Scientist: How does an antibody hold a site made mostly of loops rich in proline and glycine? This one, on a DUF4280 domain-containing protein from Alphaproteobacteria, offers nonpolar surfaces, backbone groups and a few charges.

The target is: MMVFPILTQLTQLQCPHGIPAMMQPSATKVLIDNGLPMLAGDLASIAGCPFTVPPGKPQPCTTSKFATLSGKVFIEGKPAVLQGVADLGISAEQIPGGPLIYALVQAKVIAS

The starting antibody Fv is: VH: QVQLQESGPGLVKPSQTLSLTCSFSGFSAFEKYDVIGWIRQPSGKGLEWLAYIDYEDDTEYNPSLKSRLTISKDTSKNQVSLKITSVTAADTAVYFCARILTTNSLYWGQGTLVTVSS VL: DIQMTQSTSSLSASVGDRVTITCRASQRVFYQLAWYQQKPGKAVKLLIYYAFMLQSGVPSRFSGSGSGTDYTLTISSLQQEDFATYFCQQSYTSPWTFGQGTKLEIK

This is the structural model for those sequences.
């Protein structure tokens, strides 16, 4: 059984185009490694992504799509969000821009 | 299954206009966010993008060829066309159409050879 | 425009060899890179997208890696059907551009 770190407001990640994302946790009551945990349905927001697609049109990443929820760790009635290899930056049109790039993820609390 | 089929003249004389058509099956072309493009490969050389057109008729042309290129679509026929004016031997190549996938990669047609020769 | 360079134009190898093909971008492309296989008389085939994601139906002996400006395609145990031309393509910024290709030949 594989385990993965729980994402928190202190997670540092970028969209696939190099723009830092802002974690937006809905949690209010529990801290993990001094940060509010990300729960099911929580997103990171991305502003200023320069991504363009043919024919030269902007298609910036605007939010994250996290792929992995814990089946075992629930906080405030919701599954915790886990770091996943298939996590994506997505546009307002819901088109994937590519994989999220993690720079810092807390490693003290891991789950499945 | 999704298919892209290029068709073209095979042989074109110098100074004439080359016309190519890409026909689609297995999907409804020009749905929102669809993009179709043309790419060519001269014999023994690398790939060169030519033009793209999207579902809104916005276009992008390779700047080195822009004055000679016209891309258009016919939604009712499920087709995209490319014209290249004033052809020379340098335009001899295999011509591909391609569809942009949401993975930011290309789905390719089989290619059609066009030879420019007297 | 982002220039994509494959410094090796051809490479000789034997069935069973581990083969690595490299691709370098003129600026960072942040994993926005695809690998394609081209054989004479056959359609161009997508192998890898987002630098490391294996396309459905592609054998697991193919893998992609890299970061920043430098990316690699690896074939872990070369098969007879893998002799082909391989090229990379960046999708970080429009226009999307291609490497020149690396022809993998039988030794």
């Amino acid at each position: 059984m594989m385990v993965f770190p729980i994402l928190t407001q202190l997670t540092q990640l970028q969209c696939p185009h190099g723009i830092p994302a802002m974690m937006q946790p809905s949690a209010t009551k529990v801290l993990i490694d001094n940060g509010l945990p990300m729960l099911a349905g929580d997103l990171a927001s991305i502003a200023g992504c320069p991504f363009t697609v043919p024919p030269g049109k902007p298609q910036p990443c605007t939010t994250s799509k996290f792929a992995t929820l814990s089946g075992k760790v629930f906080i405030e009635g919701k599954p915790a969000v886990l770091q996943g290899v298939a996590d994506l930056g997505i546009s307002a049109e819901q088109i994937p821009g590519g994989p999220l790039i993690y720079a810092l993820v807390q490693a003290k609390v891991i789950a499945s | 299954q999704v298919q892209l089929q290029e068709s073209g003249p095979g042989l074109v004389k110098p100074s004439q206009t080359l016309s190519l058509t890409c026909s689609f099956s297995g999907f409804s072309a020009f749905e929102k966010y669809d993009v179709i493009g043309w790419i060519r490969q001269p014999s023994g050389k690398g790939l060169e993008w030519l033009a793209y057109i999207d579902y809104e008729d916005d276009t992008e042309y390779n700047p080195s060829l822009k004055s000679r290129l016209t891309i258009s679509k016919d939604t009712s026929k499920n087709q995209v066309s490319l014209k290249i004016t004033s052809v020379t031997a340098a335009d001899t190549a295999v011509y591909f159409c391609a569809r942009i996938l949401t993975t930011n990669s290309l789905y390719w047609g089989q290619g059609t050879l066009v030879t420019v020769s007297s | 425009d982002i220039q994509m360079t494959q410094s090796t134009s051809s490479l000789s190898a034997s069935v069973g060899d581990r083969v690595t093909i490299t691709c370098r971008a003129s600026q960072r492309v942040f994993y926005q890179l695809a690998w394609y296989q081209q054989k004479p008389g056959k359609a161009v085939k997508l192998l890898i997208y987002y630098a490391f994601m294996l396309q459905s139906g592609v054998p697991s002996r193919f893998s992609g890696s890299g970061s920043g400006t430098d990316y690699t395609l690896t074939i872990s145990s070369l098969q007879q059907e893998d002799f082909a031309t391989y090229f990379c393509q960046q999708s970080y910024t429009s226009p999307w551009t291609f490497g020149q290709g690396t022809k993998l030949e039988i030794k």

Colleague: Every structure and binding outcome here is computed rather than measured. H: and L: mark the binder's heavy and light chains, unprefixed residues belong to the target, and numbering is sequential along each chain. Each trial modifies the best design so far, and its swaps carry forward only if they improve on it.

Scientist: Is the first trial, H:Y33R/H:E60N, expected to increase affinity?

Colleague: No, a decrease is expected. In CDR-H1, H:Y33 lies against E93 and I95, whereas arginine keeps only E93. H:N60 trades a hydrogen bond to the G56 backbone for one to P55. Losing the nonpolar I95 contact may hurt, though either swap could be responsible.

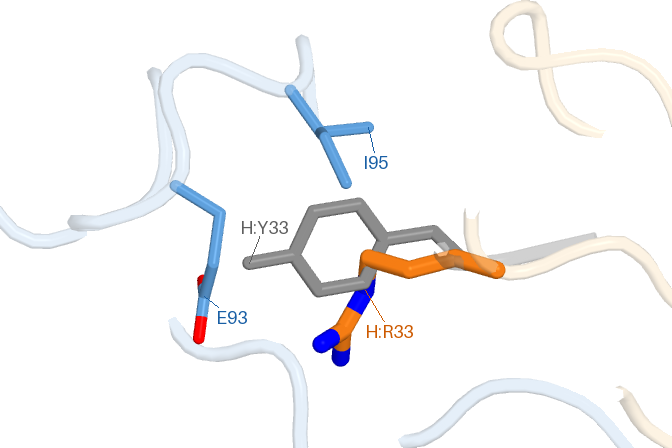
H:Y33R near E93 and I95, with the old side chain gray, the new one orange and target residues blue. Throughout, dashed lines are the polar contacts of just the one model drawn; only those that persist from model to model count as bonds in the text.

Scientist: Could H:I100V/L:F30L cost the binder some grip?

Colleague: No, the predicted grip stays about as before. The shorter valine in CDR-H3 loses P54, while leucine in CDR-L1 keeps H17 and I101 but gives up P16 and G18. Those lost contacts seem dispensable.

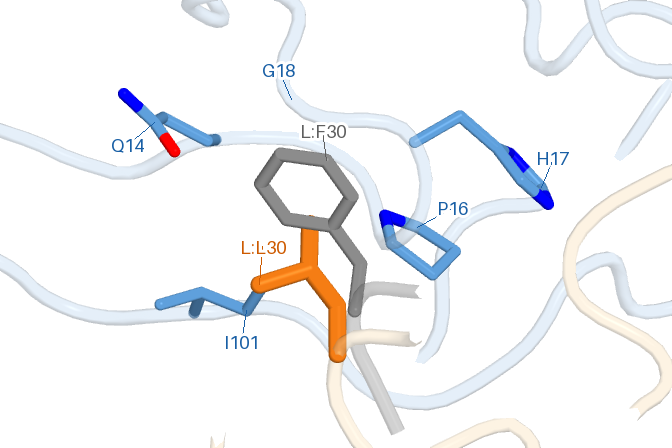
L:F30L near P16, H17, G18 and I101.

Scientist: Does the H:D54G/H:D58I variant bind less or more avidly?

Colleague: Far less avidly, by prediction. Both CDR-H2 aspartates form salt bridges with K57, which neither glycine nor isoleucine can do. Lost charge pairing is a likely cause, but the variant cannot be placed reliably on the target, so its contacts are unknown.

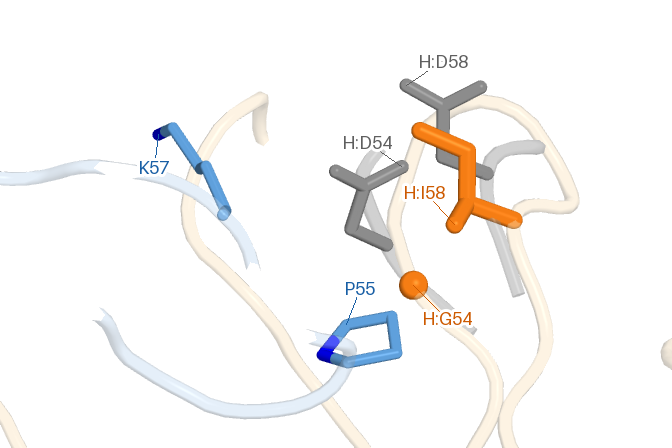
H:D54G/H:D58I near P55 and K57.

Scientist: Tell me whether H:T59V/H:E60M leaves binding better or worse.

Colleague: Neither; modelled binding looks about equal. H:59 only grazes P55 either way. Methionine drops the glutamate's hydrogen bond to the G56 backbone but lies against P54 as well as P55, so nonpolar contact may compensate.

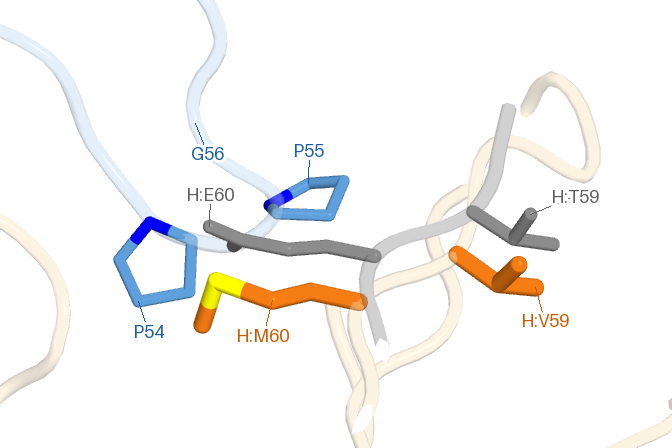
H:T59V/H:E60M near P54, P55 and G56.

Scientist: Does H:D54L/H:N104Y reduce binding?

Colleague: Yes, predicted binding falls sharply. Leucine removes a charge paired with K57, and bulky tyrosine replaces an asparagine that hydrogen-bonds to the G97 backbone. With no trustworthy structure for the variant, the damage could come from either.

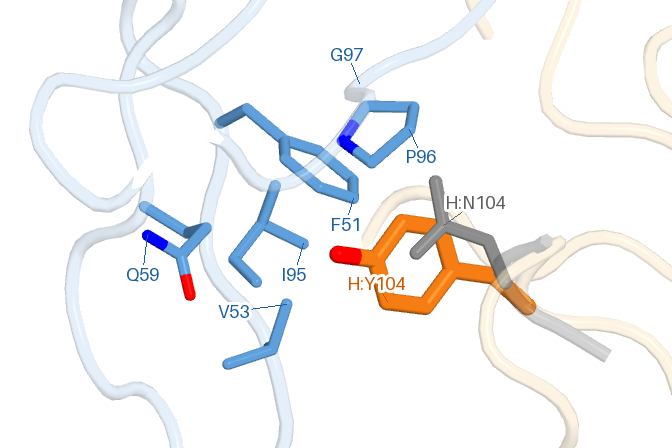
H:N104Y near F51, I95, P96 and G97.

Scientist: Is H:T102G/L:Y92F an upgrade?

Colleague: No, a predicted downgrade. H:T102 rests on I95, which glycine merely brushes, and L:F92 loses the tyrosine's packing and backbone hydrogen bond with H17. H:V35 and H:I100 also leave P54. New contacts from H:T103 to F51 and L:Q32 to H17 apparently fail to compensate.

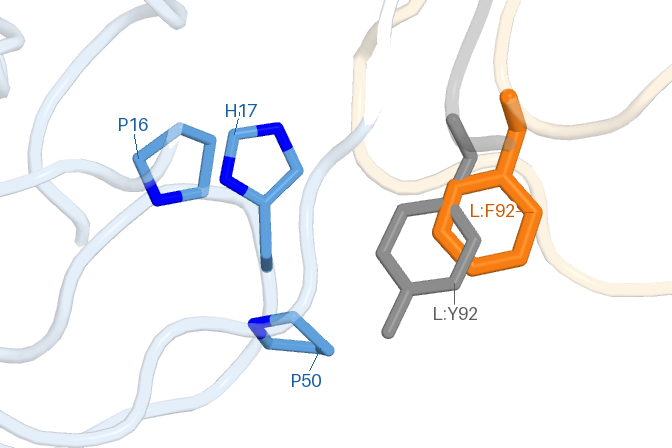
L:Y92F near P16, H17 and P50.

Scientist: Is H:Y33D/L:S91H expected to increase affinity?

Colleague: No, a decrease is expected. Aspartate gives up the ring's packing against E93 and I95 and puts a negative charge near E93, which may repel it. L:91 just skims F51 before and after, so the contacts point toward the heavy-chain swap without isolating it.

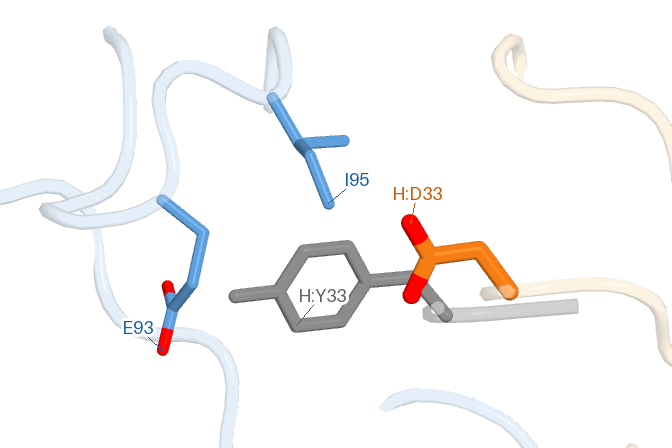
H:Y33D near E93 and I95.

Scientist: Could L:F30T/L:F52Y loosen the grip?

Colleague: No, the computed grip holds. Threonine retains P16 and I101 while losing H17 and G18. In CDR-L2, tyrosine faintly reaches V85 and P99, where phenylalanine has no stable contact. Again, L:30 seems not to need a ring.

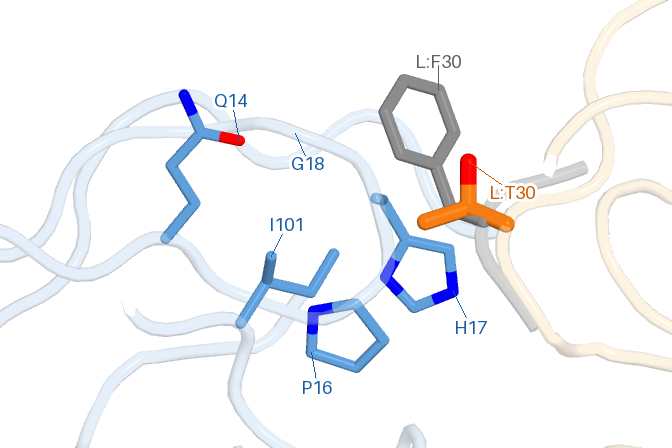
L:F30T near P16, H17, G18 and I101.

Scientist: Does H:T102N/L:F52L bind less or more avidly than the best design so far?

Colleague: Less avidly, the prediction says. Asparagine loses threonine's contact with I95 and hardly reaches P96, while L:52 has no lasting contact either way. Both replacements tried at H:102 weaken contact with I95, suggesting that threonine's methyl group suits this nonpolar neighbor.

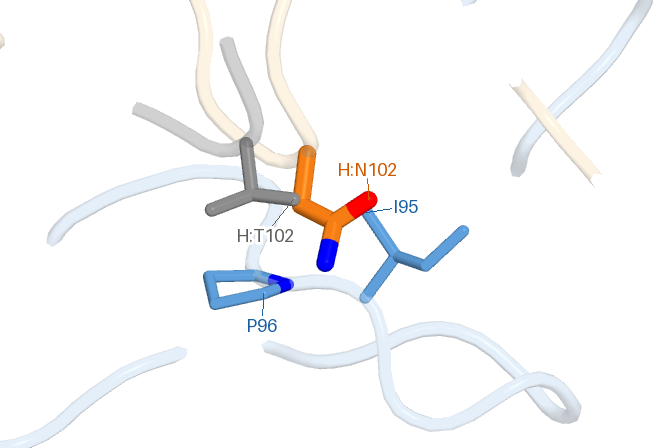
H:T102N near I95 and P96.

Scientist: Tell me whether H:D58T/H:N104D makes binding better or worse.

Colleague: Far worse, as modelled. Threonine still hydrogen-bonds to K57 but cannot form a salt bridge. Aspartate at H:104 lacks asparagine's amide donor and loses the G97 backbone bond. Either loss could matter, despite an added hydrogen bond from L:Q32 to H17.

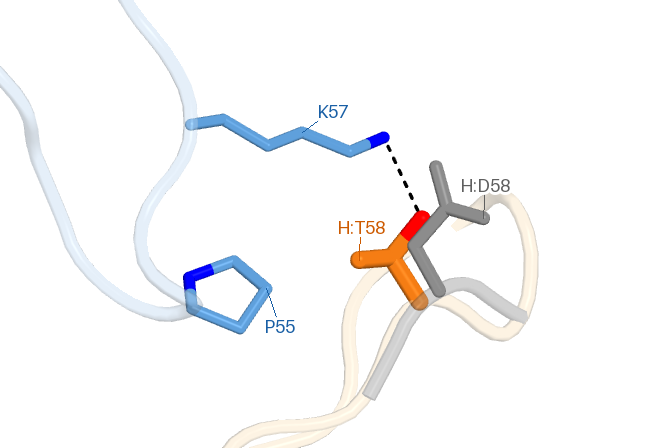
H:D58T near P55 and K57.

Scientist: Does H:E60F/L:S94M reduce binding?

Colleague: Yes, a reduction is predicted. Phenylalanine keeps P55 but loses the G56 bond. In CDR-L3, methionine contacts P54 through G56 instead of T52 through P54, and the hydrogen bond from the L:94 backbone to T52 disappears. Since the H:E60M variant tolerates losing the G56 bond, I suspect L:S94M or the phenylalanine's bulk.

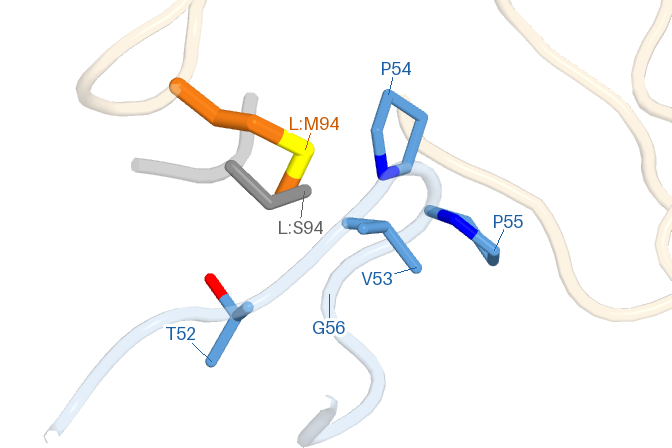
L:S94M near T52 through G56.

Scientist: Is H:Y33F/L:Y92F an upgrade?

Colleague: No, more of a predicted sidegrade. H:F33 still covers E93 and I95, and L:F92 stays against H17 without the hydrogen bond. Neither hydroxyl seems essential, which makes H:T102G the likelier cause of the earlier decline with L:Y92F.

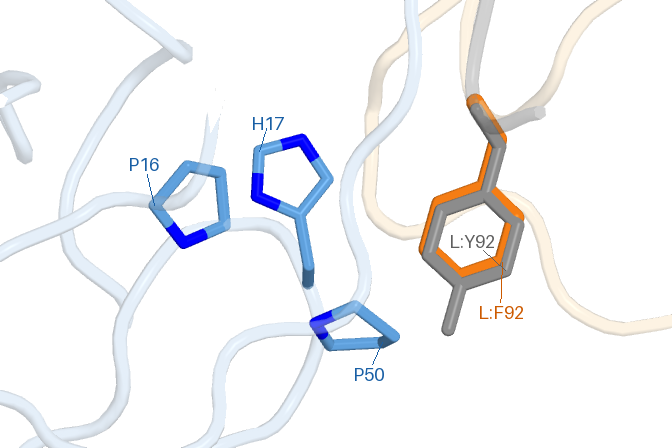
L:Y92F near P16, H17 and P50.

Scientist: Is L:F52M/L:S91V expected to increase affinity?

Colleague: No, essentially no change is expected. Methionine finds no stable partner, and valine, like serine, only grazes F51. Neither swap appears to engage the target further.

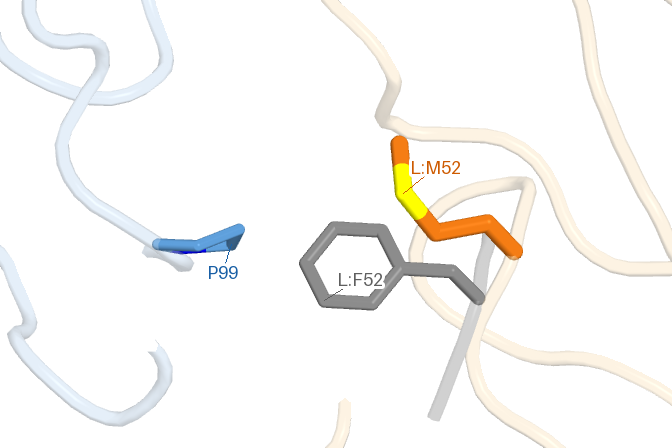
L:F52M near P99.

Scientist: Could L:Y92I/L:W96Y cost some grip?

Colleague: No, the predicted grip tightens, and both swaps carry forward. Isoleucine leaves H17 for the nonpolar ring of F51, while the smaller L:Y96 keeps P54 and releases V53. Around them, H:T103 gains V53, L:Y31 gains P16, and L:Q32 hydrogen-bonds to H17. Meanwhile H:V35 and H:I100 lose P54, and L:F30 loses I101. Smaller CDR-L3 side chains may let the loops settle together better, but neither swap earns the credit alone.

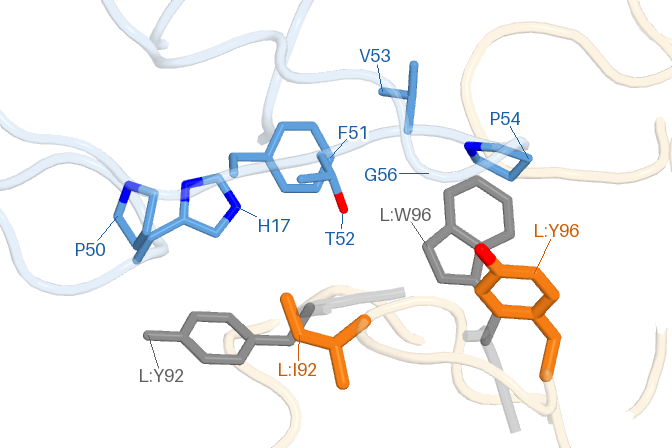
L:Y92I/L:W96Y near H17, F51, V53 and P54.

Scientist: Does adding H:Y52L/L:F52W make that design bind less or more avidly?

Colleague: More avidly, by prediction, so these are kept too. In this background H:Y52 contacts only P54, while leucine covers P54 and P55. L:F52 now reaches P99, and the larger tryptophan extends to I101 as well, although L:Y50 loses P99. Both swaps add nonpolar contact, a plausible source of the gain.

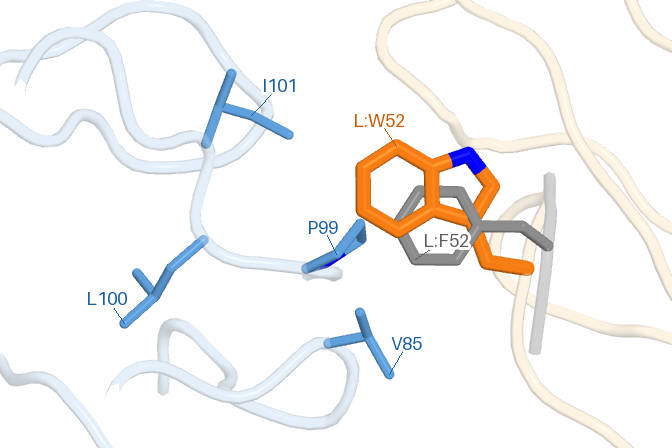
L:F52W near V85, P99, L100 and I101.

Scientist: Tell me whether H:L52Y/L:Y96W binds better or worse than the best design so far.

Colleague: Far worse, as computed. Tyrosine keeps both prolines, and tryptophan touches F51 and V53 besides P54, but the binder shifts. H:V35 and H:I100 regain P54, and H:E60 regains its G56 bond, while H:T102 loses I95, H:T103 loses V53 and L:Y31 loses P16. The larger rings may gain local contact at the expense of the overall fit.

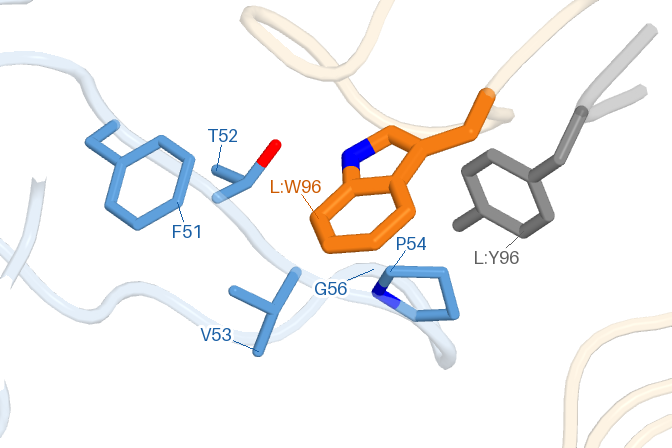
L:Y96W near F51, V53 and P54.

Scientist: Which design is best overall?

Colleague: The one carrying H:Y52L/L:F52W/L:Y92I/L:W96Y. It is predicted to bind far better than the start, with a confidently modelled interface.

Its sequence is: VH: QVQLQESGPGLVKPSQTLSLTCSFSGFSAFEKYDVIGWIRQPSGKGLEWLALIDYEDDTEYNPSLKSRLTISKDTSKNQVSLKITSVTAADTAVYFCARILTTNSLYWGQGTLVTVSS VL: DIQMTQSTSSLSASVGDRVTITCRASQRVFYQLAWYQQKPGKAVKLLIYYAWMLQSGVPSRFSGSGSGTDYTLTISSLQQEDFATYFCQQSITSPYTFGQGTKLEIK

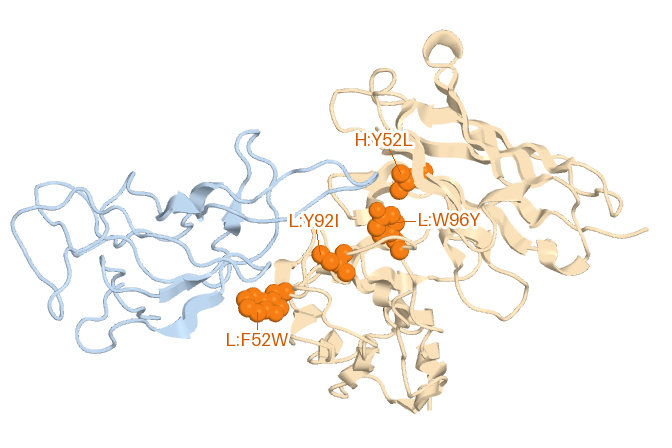
The final complex, with the target pale blue, the binder pale orange and side chains that differ from the start as orange spheres.

Scientist: What does this target want from a binder?

Colleague: The predictions favor acidic side chains around K57, supplied by H:D54, H:E56 and H:D58. They favor covering I95 with an aromatic ring at H:33 and threonine at H:102. The best design also sets leucine at H:52 and tyrosine at L:96 against P54, has isoleucine at L:92, and spans P99 and I101 with L:Y31 and L:W52. L:Q32 and L:Y50 add hydrogen bonds to the target's backbone.

Because the swaps come in pairs, individual effects remain inferences. Still, the predictions argue against removing the aspartates facing K57, uncovering I95, replacing H:N104 or L:S94, or restoring the larger rings at H:52 and L:96 together.